User: What is the target?

Advisor: It is a NisI/SpaI family lantibiotic immunity lipoprotein from Bacillaceae, or possibly one domain of it.

User: Here is the target sequence: MKIDRKLPKYELNKDNLQEIYYQGRTYMIQASKVDRHQLNKPIGKVAETITIDEHHQILSKKELRKIEVIPDQTDEKRTHLNFGWVYSIKDVNPDEEVAVTVNHQFLIAKRK

Here is the starting binder, a nanobody: EVQLVESGGGLVQAGGSLRLSCVASGITISSATMAWYRQPPGNERDWVATISRRGTEYADSVKGRFTVSRDNAKNTLYLQMNSLEPEDTATYYCWDFYYDIWGQGTLVTVSS

Predicted starting complex, target first:
């Protein structure tokens, strides 16, 4: 309980959703995946939800509220990126590599 | 159905140039965060370059030699590769981070 609420925030770059930032370190989220059992406990969080249309436009909170009020069938081309926890990887220095939860997958993020 | 299709690979002598293409269908790539990766024979996929709304970024091993760009009218991502070295030999893939989709790859072989 207390530990989870005190986890450091890794900041997401809204202009490049592959980049997260923490304490002067920039990590690039890679396509490479790791399994849950390769991970230690969480060491931080991104905690962002981004909704994107087929033109790769990020929908604002205002735009999303309009969609929720007027249900329709225009959401077939949307995708969501749910950024969750940041984990250290077993036997890996977290200053160089971490894992980030993106849509229920653990993606490697490498120090730039 | 969202698809990425790479082309333009081939055999080239060291010091030569190639331009790879990645044609997207089912999505518009004009403001997407997209990346090129490469998989050398017997190795894992390595990051090469990223293009996003913020601009372009490159792995240290290709800086100054490779240029990523896009042509919105053709919905195509490009990788211009100059001053090729044998170590650039790999299958090259384009990746859309937002949709987590890959092309089938295009083989580049650089001979000495």
């Amino acid at each position: 309980m207390k530990i989870d609420r005190k986890l450091p925030k890794y900041e997401l770059n809204k202009d490049n959703l592959q980049e997260i930032y923490y304490q002067g370190r920039t990590y690039m989220i890679q396509a490479s995946k790791v399994d849950r059992h390769q991970l230690n406990k969480p060491i931080g969080k991104v905690a962002e939800t981004i909704t994107i249309d087929e033109h790769h436009q990020i929908l604002s909170k205002k735009e999303l509220r309009k969609i929720e009020v007027i249900p329709d069938q225009t959401d077939e081309k949307r995708t969501h990126l749910n950024f969750g926890w940041v984990y250290s990887i077993k036997d890996v220095n977290p200053d160089e590599e971490v894992a980030v939860t993106v849509n229920h997958q653990f993606l490697i993020a490498k120090r730039k | 159905e969202v698809q990425l299709v790479e082309s333009g690979g081939g055999l080239v002598q060291a010091g030569g140039s190639l331009r790879l293409s990645c044609v997207a269908s089912g999505i518009t790539i004009s403001s997407a965060t997209m990346a090129w990766y490469r998989q050398p024979p017997g190795n894992e996929r390595d990051w090469v370059a990223t293009i996003s709304r913020r601009g372009t970024e490159y792995a240290d091993s290709v800086k100054g030699r490779f240029t990523v760009s896009r042509d919105n009218a053709k919905n195509t991502l490009y990788l211009q590769m100059n001053s090729l070295e044998p170590e650039d030999t790999a299958t090259y893939y384009c990746w859309d981070f937002y949709y987590d989709i890959w092309g089938q790859g295009t083989l580049v072989t650089v001979s000495s």

Where do they meet?

Advisor: The site spans target strands bearing M28, I52, L81 and F83, and loops including D15 to Q18, Q30, A31 and E54 to Q57. Numbering is sequential along each chain, with no antibody scheme. All structures and binding outcomes here are computed, not measured.

User: Binder S52, in CDR2, rests against target N16. How would S52I change the interaction?

Advisor: It likely wouldn't change predicted binding. Isoleucine also rests against N16, and its extra bulk seems to add little. The starting design remains the baseline, the best so far.

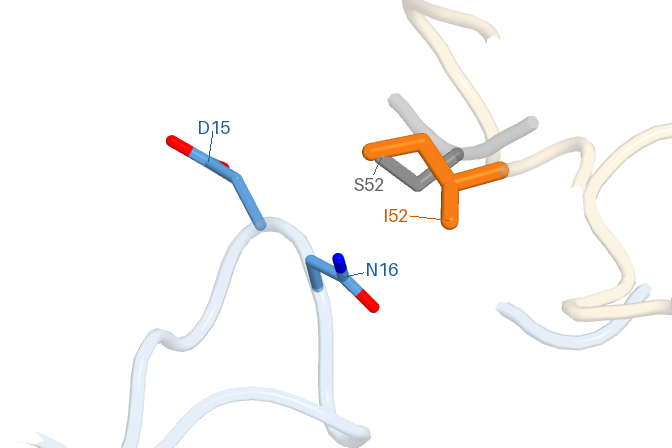
S52I is shown with the old side chain gray, the new one orange, and target D15 and N16 blue. Only one of the repeated predictions is pictured each time, with dashes for its possible hydrogen bonds; some don't hold up in repeat predictions, and the text doesn't count them.

User: Binder T50, in CDR2, hydrogen-bonds to target Q18. With T50N, does the binder become less sticky?

Advisor: No, it is predicted to become stickier. Asparagine bonds to the same glutamine. Its amide may offer better geometry, but the contacts alone don't explain the gain. T50N joins the baseline.

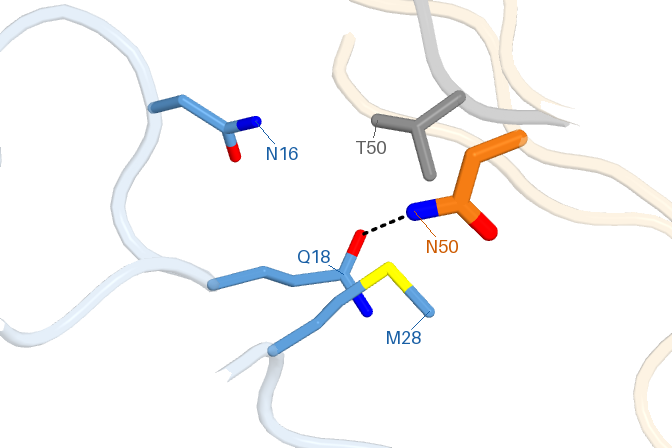
T50N is shown with target N16, Q18 and M28.

User: Binder Y99, in CDR3, touches target T79 and hydrogen-bonds to the backbone of D53, E54 and K77. Rate Y99R as positive, negative or null for affinity.

Advisor: Positive, the predictions say. Arginine hydrogen-bonds to target H56, and binder D100 gains a salt bridge with target K33. In CDR1, S30 gains a backbone bond to H56 while I27 and T28 lose contacts. The new polar links probably outweigh the losses, and Y99R is carried forward.

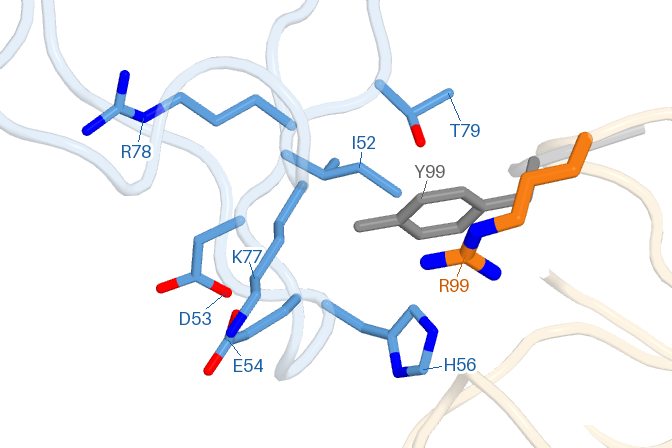
Y99R is shown with target D53, E54, H56, K77 and T79.

User: Binder T33, in CDR1, lies against target Q18. If we introduce T33F, should we expect improvement?

Advisor: No, expect a decline. Phenylalanine touches target N16 and Q18, but binder F97 loses target F83. A bulky nonpolar ring probably suits these two amides poorly.

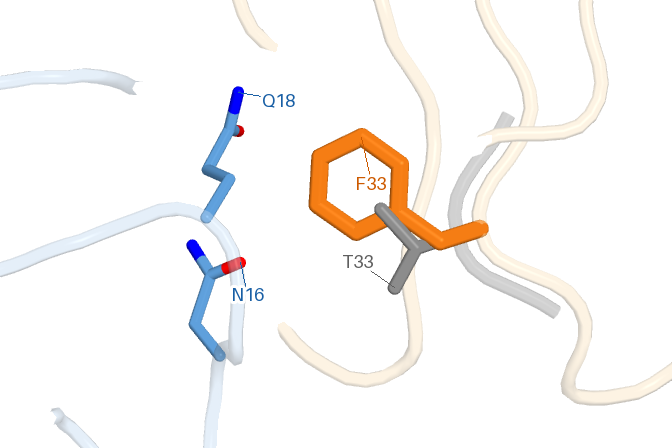
T33F is shown with target N16 and Q18.

User: Binder W95, in CDR3, covers target Q30 and A31. How would W95Y change the interaction?

Advisor: It would be expected to weaken it. Tyrosine keeps A31 but loses Q30, and binder D100 loses its salt bridge. The smaller ring seems unable to span the patch.

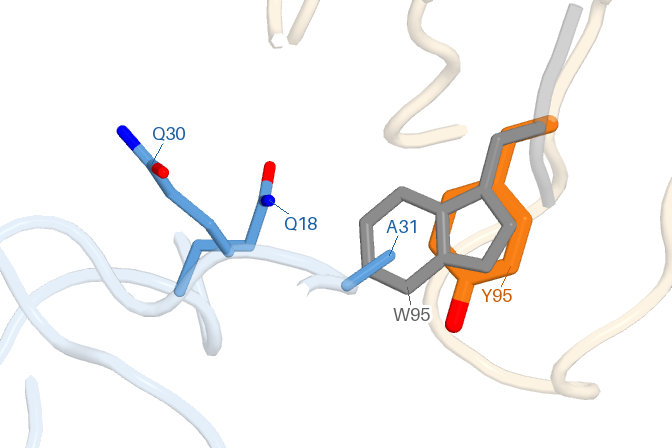
W95Y is shown with target Q18, Q30 and A31.

User: Binder Y98, in CDR3, nestles among target L17, I52, H56 and L81. Does Y98L make the binder less sticky?

Advisor: Yes, far less sticky in the prediction. Leucine retains I52 and L81 but loses L17 and H56, suggesting that hydrophobicity without the ring's reach is not enough.

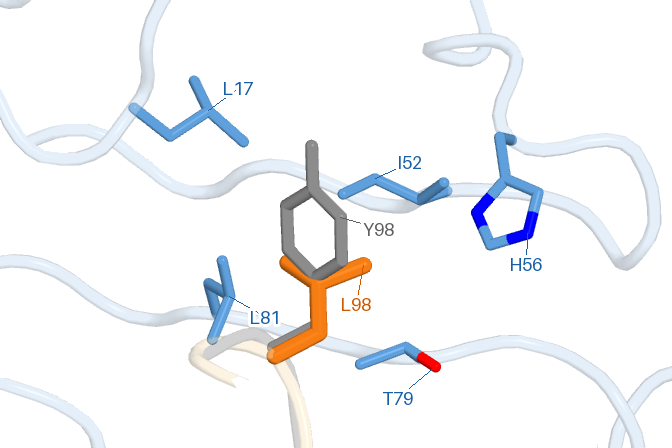
Y98L is shown with target L17, I52, H56 and L81.

User: Binder R53, in CDR2, only grazes target D15 and Q57. Is R53N positive, negative or null for affinity?

Advisor: Null, most likely, as modelled. Asparagine still brushes D15, and polar contacts gained elsewhere bring no clear benefit. The position seems peripheral, and the baseline keeps R53.

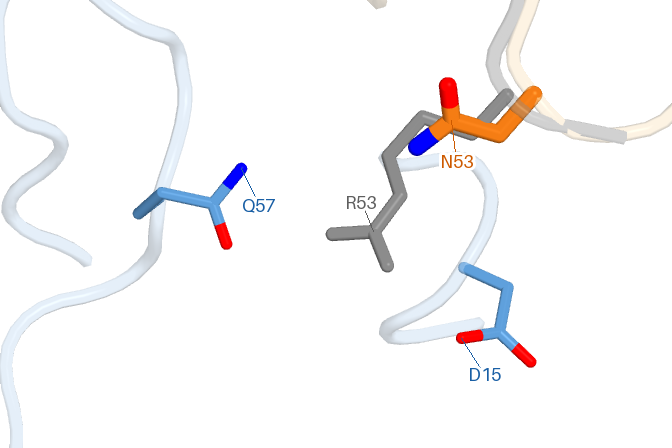
R53N is shown with target D15 and Q57.

User: Binder F97, in CDR3, presses against target L17, Q18 and F83. Should we expect F97G to improve the binder?

Advisor: No, expect a steep decline. Glycine scarcely reaches Q18, and binder T33 and N50 lose their contacts with it too. The ring probably both fills a hydrophobic pocket and steadies its neighbours.

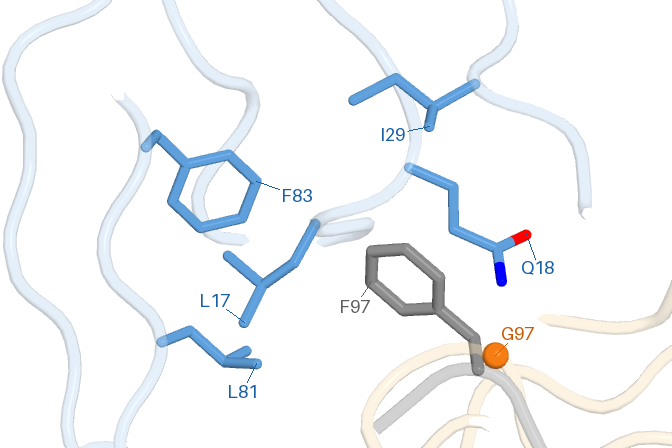
F97G is shown with target L17, Q18 and F83.

User: Returning to binder W95, over target Q30 and A31, how would W95L change the interaction?

Advisor: It would greatly weaken predicted binding. Leucine makes only glancing contact with A31, while binder F97 trades target L17 and F83 for I29 and Q30. Tryptophan may therefore help keep F97 seated.

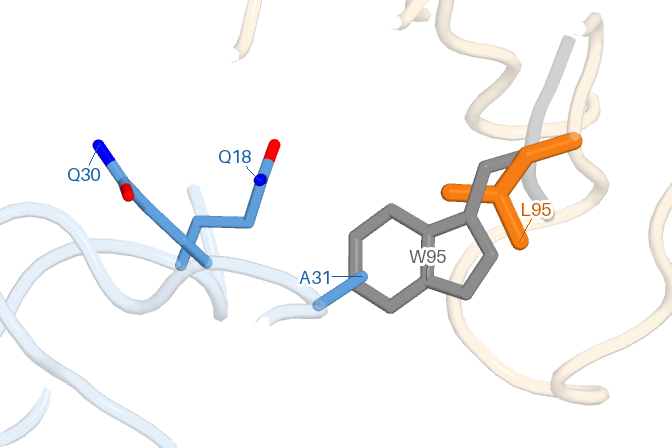
W95L is shown with target Q18, Q30 and A31.

User: With W95T at that same patch, does the binder become less sticky?

Advisor: Yes, it is predicted to be much less sticky. Threonine finds no lasting contact, the binder shifts on the target, and binder N50 loses its bond to target Q18. This again suggests a need for a broad ring.

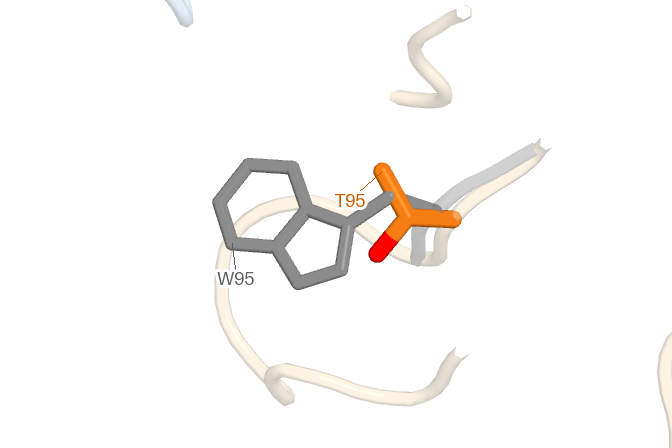
W95T is shown with the old binder laid onto the new pose and no target residue close enough to draw.

User: Binder S31, in CDR1, skims target H55, H56 and Q57. Rate S31T as positive, negative or null for affinity.

Advisor: Null is the prediction. Threonine hydrogen-bonds to H56 and the H55 backbone, but binder S30 loses its bond to H56, and binder A32 swaps packing there for a backbone bond. These changes may cancel, and the substitution is not kept.

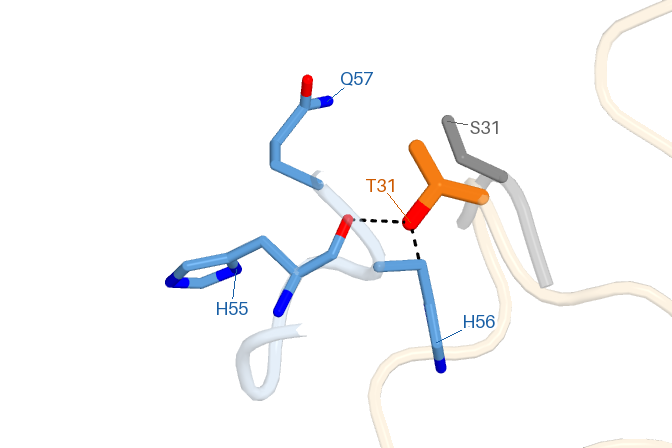
S31T is shown with target H55, H56 and Q57.

User: Binder I29, in CDR1, has only slight contact with target H56. If we introduce I29R, should the binder improve?

Advisor: No, expect a large decline. The variant cannot be placed reliably on the target, so contacts offer no explanation. Possibly isoleucine supports the loop's shape in a way a long, charged side chain cannot.

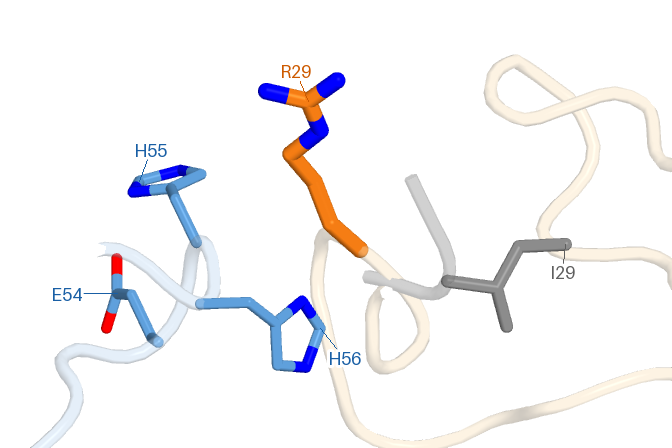
I29R is laid onto the earlier design's pose, beside target E54, H55 and H56.

User: Binder F97 sits against target L17, Q18 and F83. How would F97Y change the interaction?

Advisor: It would be expected to weaken it sharply. No trustworthy binding arrangement emerges, so the cause is uncertain. The largely nonpolar pocket may lack room or a bonding partner for the added hydroxyl.

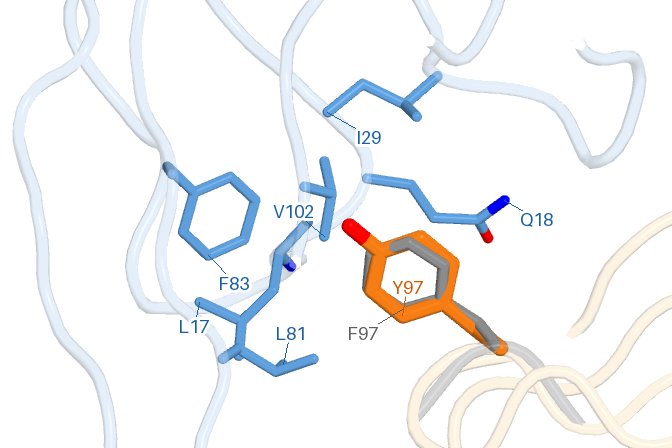
F97Y is laid onto the earlier design's pose, beside target L17, Q18, I29, L81, F83 and V102.

User: Binder R99 hydrogen-bonds to target H56. With R99L, does the binder become less sticky?

Advisor: Yes, less sticky as computed. Leucine leans on target T79 instead, and binder I27 and T28 regain contacts while S30 loses its bond to H56. Arginine's advantage over both leucine and tyrosine may lie in the hydrogen bonds around that histidine.

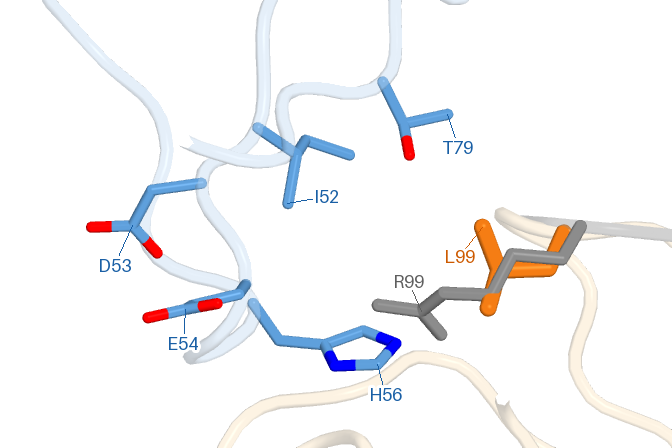
R99L is shown with target E54, H56 and T79.

User: Binder A32, in CDR1, tucks against target H56. Is A32N positive, negative or null for affinity?

Advisor: Strongly negative, by prediction. Asparagine touches and hydrogen-bonds to H56, but binder R99 loses its own bond there, and binder Y98 loses target L81. The larger side chain probably crowds a useful arrangement.

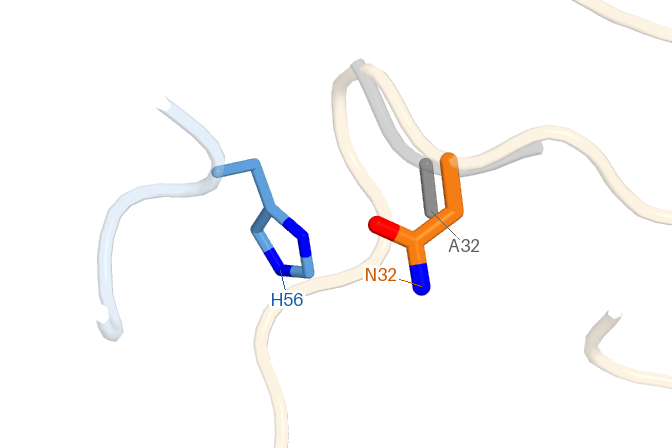
A32N is shown with target H56.

User: Binder T33 still lies against target Q18. If we introduce T33N, should we expect improvement?

Advisor: Yes, a large improvement is expected. Asparagine stays against Q18 and hydrogen-bonds to both it and target N16, while binder W47 gains contact with target Q30. An amide can both donate and accept hydrogen bonds, likely matching these partners better than the shorter threonine or nonpolar phenylalanine. T33N joins the baseline.

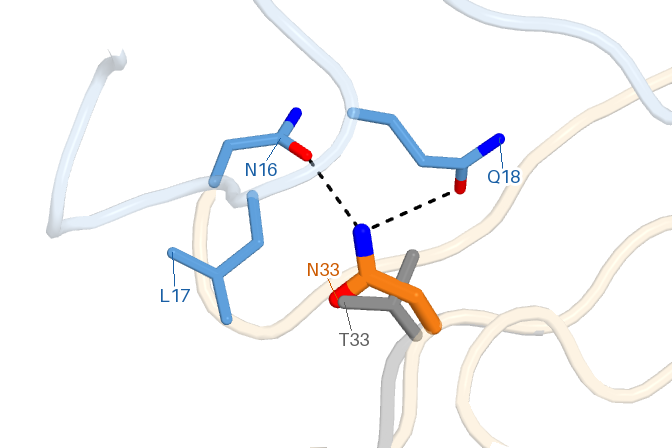
T33N is shown with target N16, L17 and Q18.

User: Binder Y98 contacts target L17, I52, H56 and L81. How would Y98N change the interaction?

Advisor: It would weaken modelled binding. Asparagine touches I52 and hydrogen-bonds to H56 but gives up L17 and L81. Like leucine, it apparently cannot replace the ring's broad coverage.

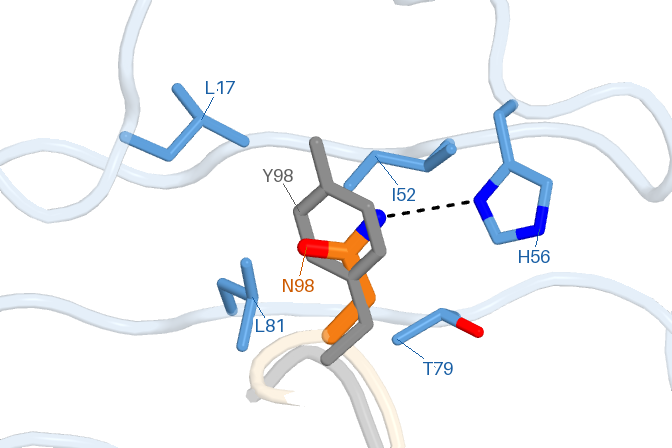
Y98N is shown with target L17, I52, H56 and L81.

User: Which design is best overall?

Advisor: The one carrying T33N, T50N and Y99R, which is predicted to bind far better than the start and has a confidently modelled interface.

Its sequence is: EVQLVESGGGLVQAGGSLRLSCVASGITISSANMAWYRQPPGNERDWVANISRRGTEYADSVKGRFTVSRDNAKNTLYLQMNSLEPEDTATYYCWDFYRDIWGQGTLVTVSS

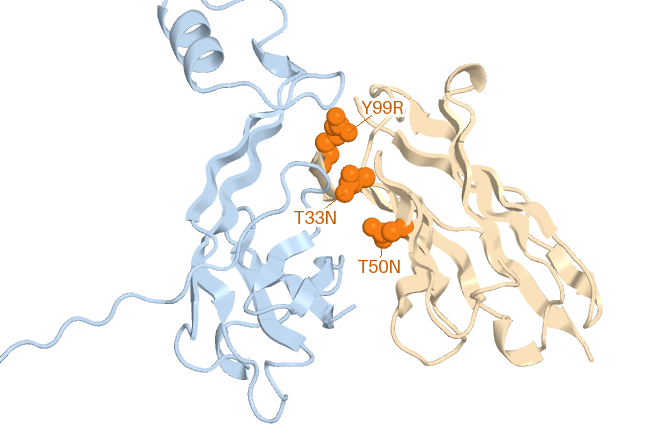
The final complex shows the target in pale blue and the binder in pale orange, with T33N, T50N and Y99R as orange spheres.

User: What does this target want from a binder?

Advisor: The predictions favor an aromatic core in CDR3: tryptophan at 95 across target Q30 and A31, phenylalanine at 97 against target L17 and F83, and tyrosine at 98 among target L17, I52, H56 and L81. Around it, they favor asparagines at binder 33 and 50 facing the target's amides at N16 and Q18, plus arginine at 99 and a small alanine at 32 beside target H56. Binder framework residues Y37, W47 and W102 also touch the target, though no trial tests them.

The predictions argue against shrinking those CDR3 aromatics, adding a hydroxyl at 97, placing a bulky ring at 33, crowding 32 or replacing binder I29 with arginine. The substitutions tried at binder 31, 52 and 53 make little difference. An added hydrogen bond seems most useful when it leaves the surrounding contacts intact.